Variants of a minibinder against a thioredoxin-related protein

A tryptophan sits on a loop just ahead of a pair of cysteines in this thioredoxin-related protein from Bacteroidota. It is the most distinctive residue of the site, which also takes in neighbouring loops and a helix bearing several glutamates. The binder has 63 residues, arranged as two helices joined by a loop.

Target sequence: MKAILLILLLGAYVSASAQQWVSDYDAALQTAAEEDKAVVLVFSGSDWCAPCIKLDRDIWQDASFQERAAKAFVFYRADFPRKKENQLSEALAEKNAQLAERYNQRGAFPLVVVLNPEGEVLGQTGYKKLSPTEYLEILESFVP

Starting binder sequence: DEEDEAIREEFDRAMDKLDEKYGEEPKKAEEGDTPFLRLFFPYYMRYVRKKKELHEKKAAAQQ

Predicted structure:
């Protein structure tokens, strides 16, 4: 009885959605609405953009950032890779292109856009050489 | 196939041209609106559009 209960509890822990990047933009908006969160839309060139890679390494991959940011934000990455081995599905690439036409008309990389669940822009920023805590404070400052 | 590979090769050639003019890794991408980014984005969008059109053409031919 207790061993079976322990296995079920461990299974629940393993099923945690620790994925930082939600795979579907519309799902990200829906989750943000349901959980009373904002969406962080990140325009990235994961295999060519040096400051995008620094932002990922120094901020997005930081475990403390991930844990704290998840309380207020749902993250979606609109990636624009150039290498063949990294190419996205045609549907995902087209969706990311549509997002760029709406939110990144200048073509800035990286661009970090904070949205409400309706897709309205609350604020935006780029790569900054800041601690994960300082960067999160900037993102939080955009949310009313 | 040959059509899919040709579309990829067109994109690769465009990227080679960008690398010749601006280098392989842009150093100031964080500022946005650089000459590299103004050229990269249109090439990427053209590649995506051509891949979609090819996929739709193949899907229609199989119907």
């Amino acid at each position: 009885m207790k061993a079976i209960l322990l296995i079920l509890l461990l299974g629940a822990y393993v099923s945690a959605s620790a994925q930082q990047w939600v795979s579907d933009y519309d799902a990200a908006l829906q989750t943000a609405a349901e959980e009373d969160k904002a969406v962080v839309l990140v325009f990235s060139g994961s295999d060519w953009c040096a400051p995008c890679i620094k932002l990922d390494r120094d901020i997005w991959q930081d475990a403390s950032f991930q844990e704290r940011a998840a309380k207020a934000f749902v993250f979606y990455r609109a990636d624009f890779p150039r290498k063949k081995e990294n190419q996205l599905s045609e549907a995902l690439a087209e969706k990311n292109a549509q997002l760029a036409e709406r939110y990144n008309q200048r073509g800035a990389f990286p661009l970090v856009v904070v949205l409400n669940p309706e897709g309205e822009v609350l604020g935006q920023t780029g790569y900054k050489k800041l601690s994960p805590t300082e960067y999160l404070e900037i993102l939080e400052s955009f949310v009313p | 196939d040959e059509e899919d590979e040709a579309i990829r090769e067109e994109f690769d050639r465009a990227m080679d041209k960008l690398d010749e003019k601006y280098g392989e890794e842009p150093k100031k991408a964080e500022e946005g609106d650089t000459p590299f980014l103004r050229l990269f984005f249109p090439y990427y969008m053209r590649y995506v559009r051509k891949k979609k059109e090819l996929h739709e053409k193949k899907a229609a031919a199989q119907q």

All structures and binding outcomes here are computer predictions, not measurements. Each round makes one or more changes to the binder and is compared with the reference, the best design up to that point.

What does E5K, a charge reversal early in the first helix, do? Predicted binding is about the same, and the starting design stays the reference. Neither glutamate nor lysine keeps hold of the target here, which probably explains the indifference to charge.

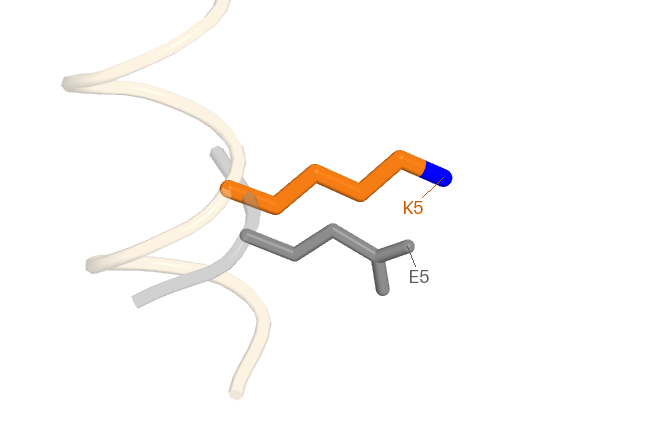
E5K, with no target residue near enough to draw; close-ups show the old side chain in gray, the new one in orange and target residues in blue. Here and below, any dashes link polar atoms that lie close in one sampled model; the text follows the consensus of the predictions, so the two can differ.

How does A59K, near the end of the second helix, compare? The model finds it about as likely to bind, so it is not kept. Position 59 has no lasting contact before or after, and a new touch between binder V48 and target E94 brings no evident benefit.

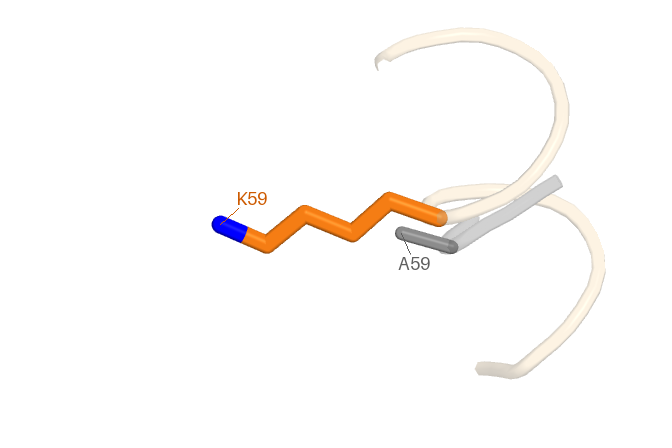
A59K, with no target residue close enough to be shown.

What happens when L37A shortens a side chain in the second helix? The design is predicted to bind far better and becomes the reference. Leucine lies against target W48 and F109, whereas alanine reaches only W48. Elsewhere, binder R8 gains a hydrogen bond to target Q87, and binder F41 leaves target F80. The contacts alone hardly explain so large a gain, but leucine may be too bulky to let the helix settle.

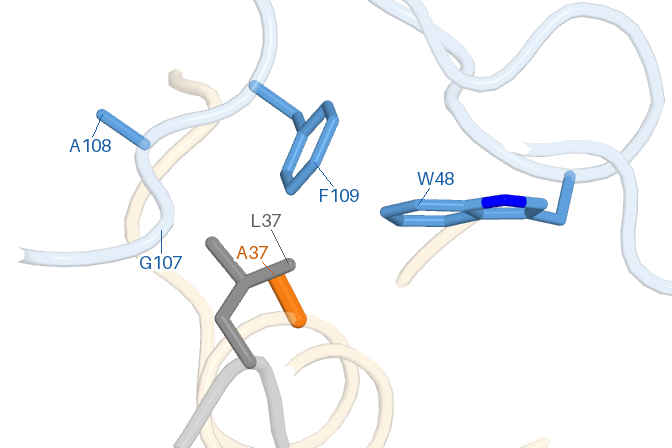
L37A beside target W48, G107, A108 and F109.

What comes of F11D, Y47F and K52I together? This variant is far less likely to bind, by the model, and is dropped. In the reference, binder F11 rests against target R82, Y47 hydrogen-bonds to target Q87, and K52 forms a salt bridge with target E94. The variant cannot be placed reliably, so its contacts are unknown. The changes remove a ring, a hydroxyl and a positive charge, any of which could matter.

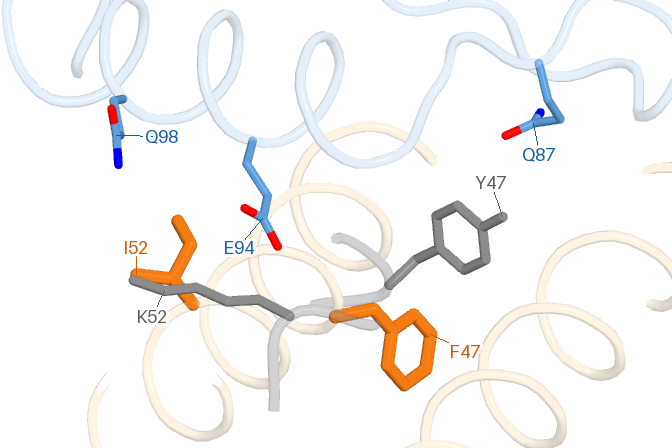
K52I and Y47F with target Q87, E94 and Q98.

How do D16E, P26Q and H55R fare as a set? They are predicted to bind better, and all three enter the reference. Binder H55 only grazes target E90, while arginine forms salt bridges with E90 and E94, although binder K52 loses its own bridge to E94. At the end of the first helix, P26's backbone hydrogen bond with target A50 gives way to Q26 lying against target W48. Position 16 has no steady contact either way. Arginine's long, positive side chain plausibly suits the acidic helix, but its share is not isolated.

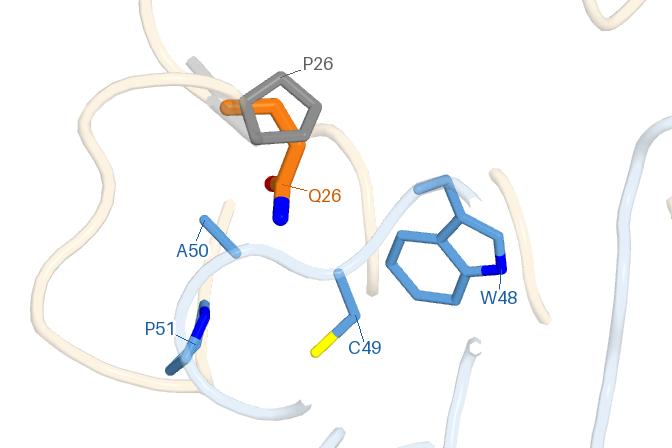
P26Q near target W48, C49, A50 and P51.

Does D19E, lengthening an acid in the first helix, make a difference? Predicted binding is essentially unchanged, so D19 stays. Either acid forms a salt bridge with target R82. Binder F11 loses its contact with that arginine, at no apparent net cost.

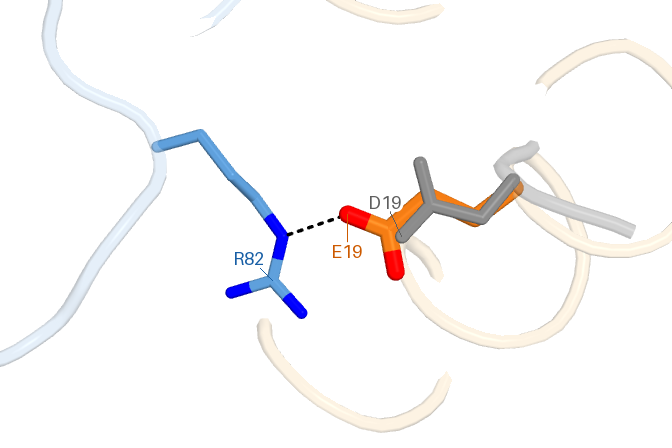
D19E next to target R82.

What is the effect of F40I in the second helix? The design is predicted to bind far worse, and F40 is retained. The phenylalanine spans target W48, F80 and R82, but isoleucine meets only W48, and binder Q26 also comes away from W48. Hydrophobic character seems insufficient here without the reach of a flat ring.

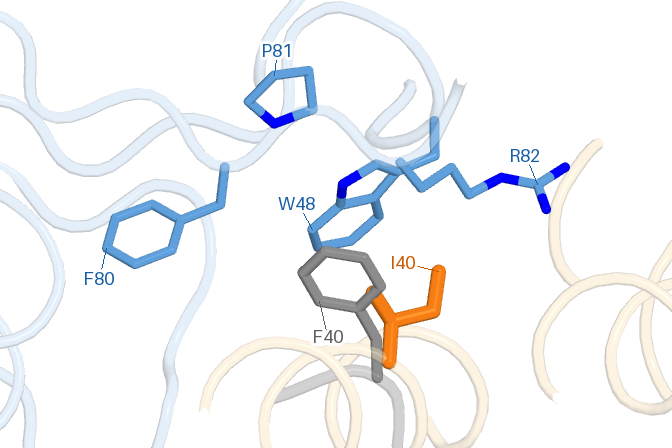
F40I among target W48, F80, P81 and R82.

Where does Q26E, exchanging an amide for an acid, leave the design? By the model it is more likely to bind, and it becomes the reference. Glutamate stays against target W48 and adds a hydrogen bond to the backbone of target A50. Binder A29 now meets target P51, and binder A37 meets target F109. A carboxylate is a good acceptor for a backbone NH, so it may anchor this end of the binder.

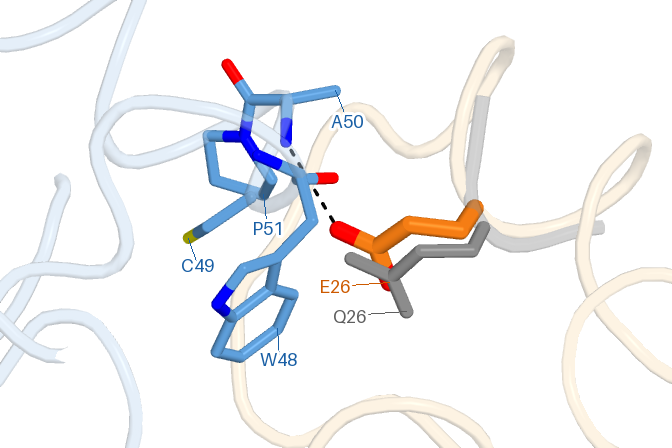
Q26E with target W48, C49, A50 and P51.

What follows from combining R8A, E26G and G32Y? Predicted binding is far worse, and the reference stands. Binder R8 lies along target K84 and hydrogen-bonds to Q87 and the backbone of R82, none of which alanine does. Glycine likewise gives up E26's contacts with target W48 and A50. In the binder loop, G32 brushes target P51, F109 and P110, tyrosine brushes only F109, and A29 parts from target P51 and K54. The lost polar anchors are likely culprits, though the blame cannot be divided.

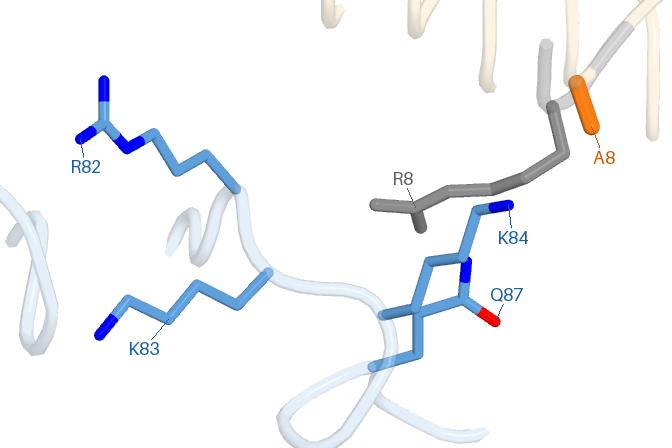
R8A beside target R82, K83, K84 and Q87.

And what of F11D alone? It is far less likely to bind, by the model, and is set aside. Aspartate might seem a natural partner for target R82, yet it makes no steady contact where the ring rested against that arginine. Binder R8, E26 and A29 also lose contact with target K84, A50 and P51, respectively, suggesting that the ring helps seat the whole first helix. This change could by itself account for the earlier result with Y47F and K52I, though that does not clear them.

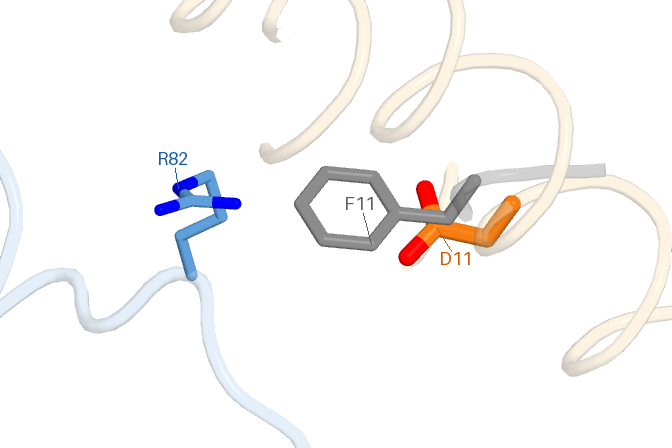
F11D and target R82.

How does a design with E26F, F41S and Y44I compare? It is predicted to bind far worse and is not kept. F26 leaves target W48 and A50 and merely skims R82. Binder F41 nestles among target A100, R106, G107 and F109, while serine offers just a hydrogen bond to the G107 backbone. I44 touches target W48 and F109 as well as Y44's partner, F80. The binder sits differently overall, so these new contacts need not mean a better fit.

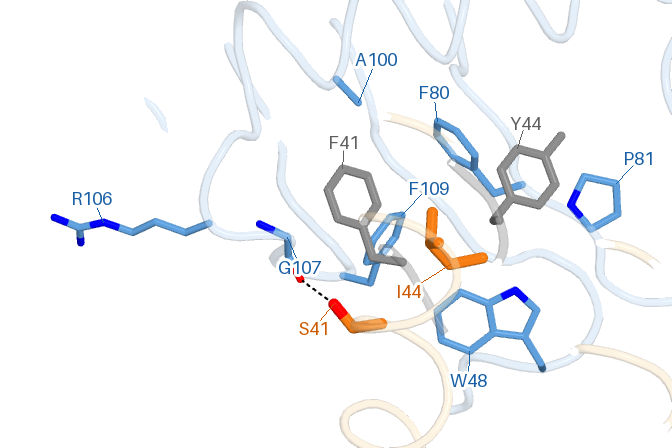
F41S and Y44I with target residues including W48, F80, A100, G107 and F109.

What do F11E, M15W and F36A do together? The model makes binding far less likely, and none is carried forward. E11 loses the ring's contact with target R82, and A36 loses F36's with target W48. W15 keeps methionine's contact with R82 and adds W48, and binder R49 gains a salt bridge to target E101. However, binder R8 lets go of target R82 and K84, and E26 of W48. The result echoes F11D, although the other changes may contribute.

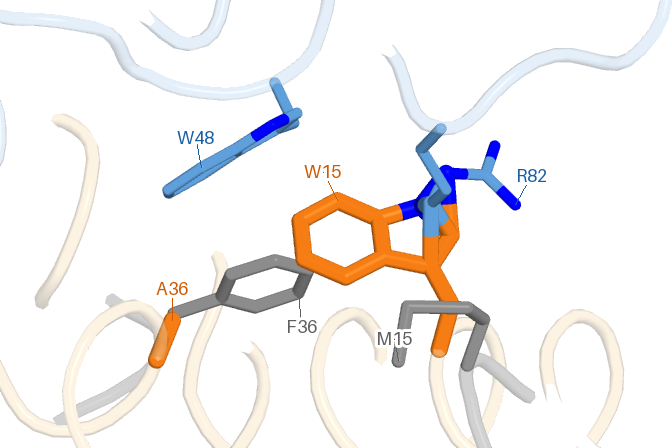
M15W and F36A near target W48 and R82.

Do E5D, E30D and F40Y shift the prediction? The design is about as likely to bind, by the model, so the reference holds. Y40 preserves the ring's contacts with target W48, F80 and R82 and adds hydrogen bonds to the backbone of F80, P81 and R82. In the loop, D30 turns a glancing contact with target K54 into a salt bridge. Position 5 loses a faint touch on target K84, and binder Y47 loses its bond to target Q87. The new polar contacts may only repay that loss and the cost of shedding water.

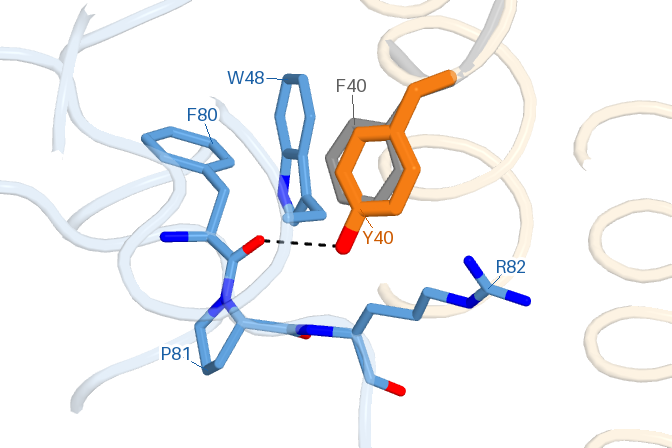
F40Y among target W48, F80, P81 and R82.

What happens when D19A removes a negative charge? Predicted binding barely moves, and D19 remains. The salt bridge to target R82 disappears with nothing in its place, so it seems to contribute little, consistent with the neutral D19E.

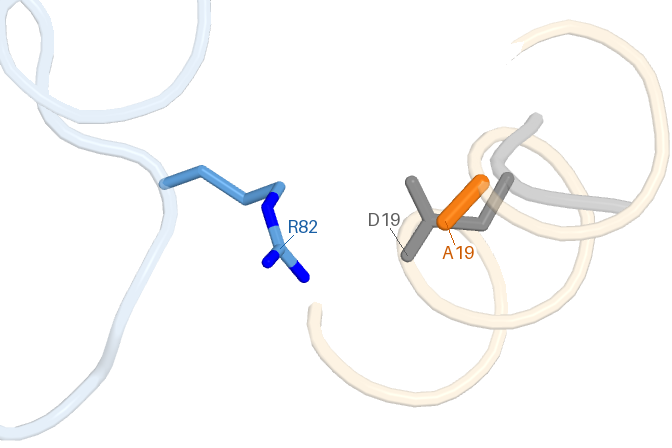
D19A beside target R82.

What is the outcome of D19E, F40W and R55I? The combination is predicted to bind far worse and is dropped. E19 keeps the bridge to target R82, and binder F11 leaves R82, as with D19E alone. W40 still touches target W48 and R82 but trades F80 for P81. I55 leans on target E90 without arginine's salt bridges, while binder K52 regains its bridge to E94. Since D19E was neutral earlier, suspicion falls on the larger ring, the lost charge or both.

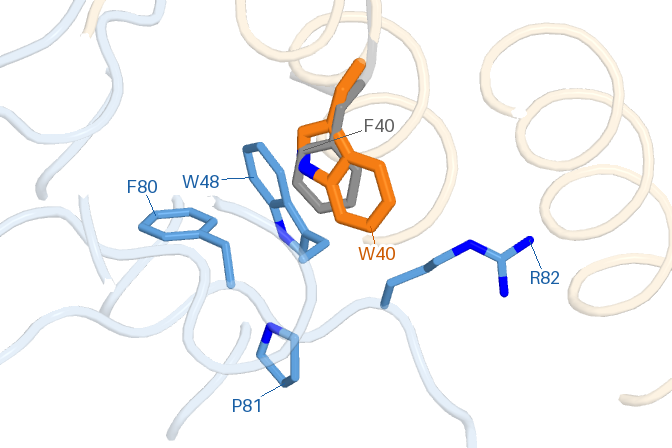
F40W with target W48, F80, P81 and R82.

How does E26F fare by itself? By the model it is far less likely to bind, so E26 stays. The ring lies against target W48 and C49 but cannot supply the hydrogen bond to A50. Binder A29 separates from target P51 and K54, and A37 from target F109. A bulky nonpolar group here appears to unseat the neighbouring binder loop.

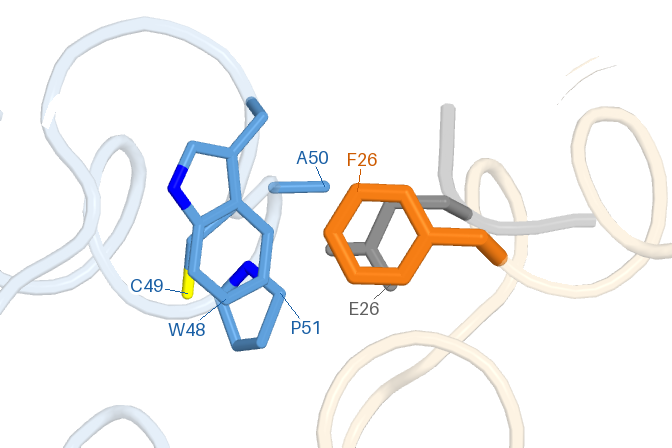
E26F near target W48, C49, A50 and P51.

What results from F41Y, V48F and R55E along the second helix? This design is predicted to bind worse, and the reference is unchanged. Y41 keeps target A100, G107 and F109 but loses R106, while F48 adds target A97 to valine's A93 and E94. E55 replaces arginine's salt bridges with a negative charge close to target E90. Binder E30 and K52 gain bridges to target K129 and E94, but E26 and K51 no longer lie against W48 and E90. Repulsion at position 55 is a plausible cause, though it is not tested alone.

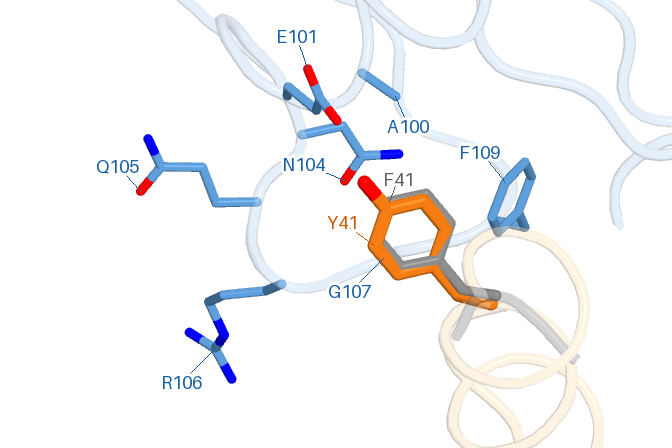
F41Y with target residues including A100, R106, G107 and F109.

The best design overall is the reference from the Q26E round. It differs from the start by D16E, P26E, L37A and H55R, and is predicted to bind far better, with a confidently modelled interface.

Its sequence: DEEDEAIREEFDRAMEKLDEKYGEEEKKAEEGDTPFARLFFPYYMRYVRKKKELREKKAAAQQ

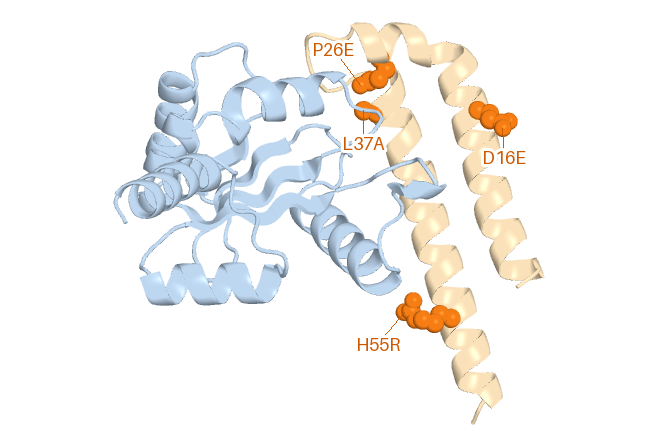
The whole final complex, with the target in pale blue, the binder in pale orange and the side chains that differ from the start as orange spheres.

Around target W48, the predictions favor a small side chain at binder position 37, a glutamate at 26 that reaches the target backbone, and phenylalanine at 40, where tyrosine also seems tolerated. They favor phenylalanine at 11, against target R82, as well. Evidence from grouped changes, which is less certain, supports keeping binder R8, F36 and F41, and placing arginine at 55 opposite target E90 and E94. Binder positions 5, 19 and 59 accept the replacements tried. The choices to avoid are leucine at 37, phenylalanine at 26, isoleucine at 40, an acid at 11 and probably an acid at 55.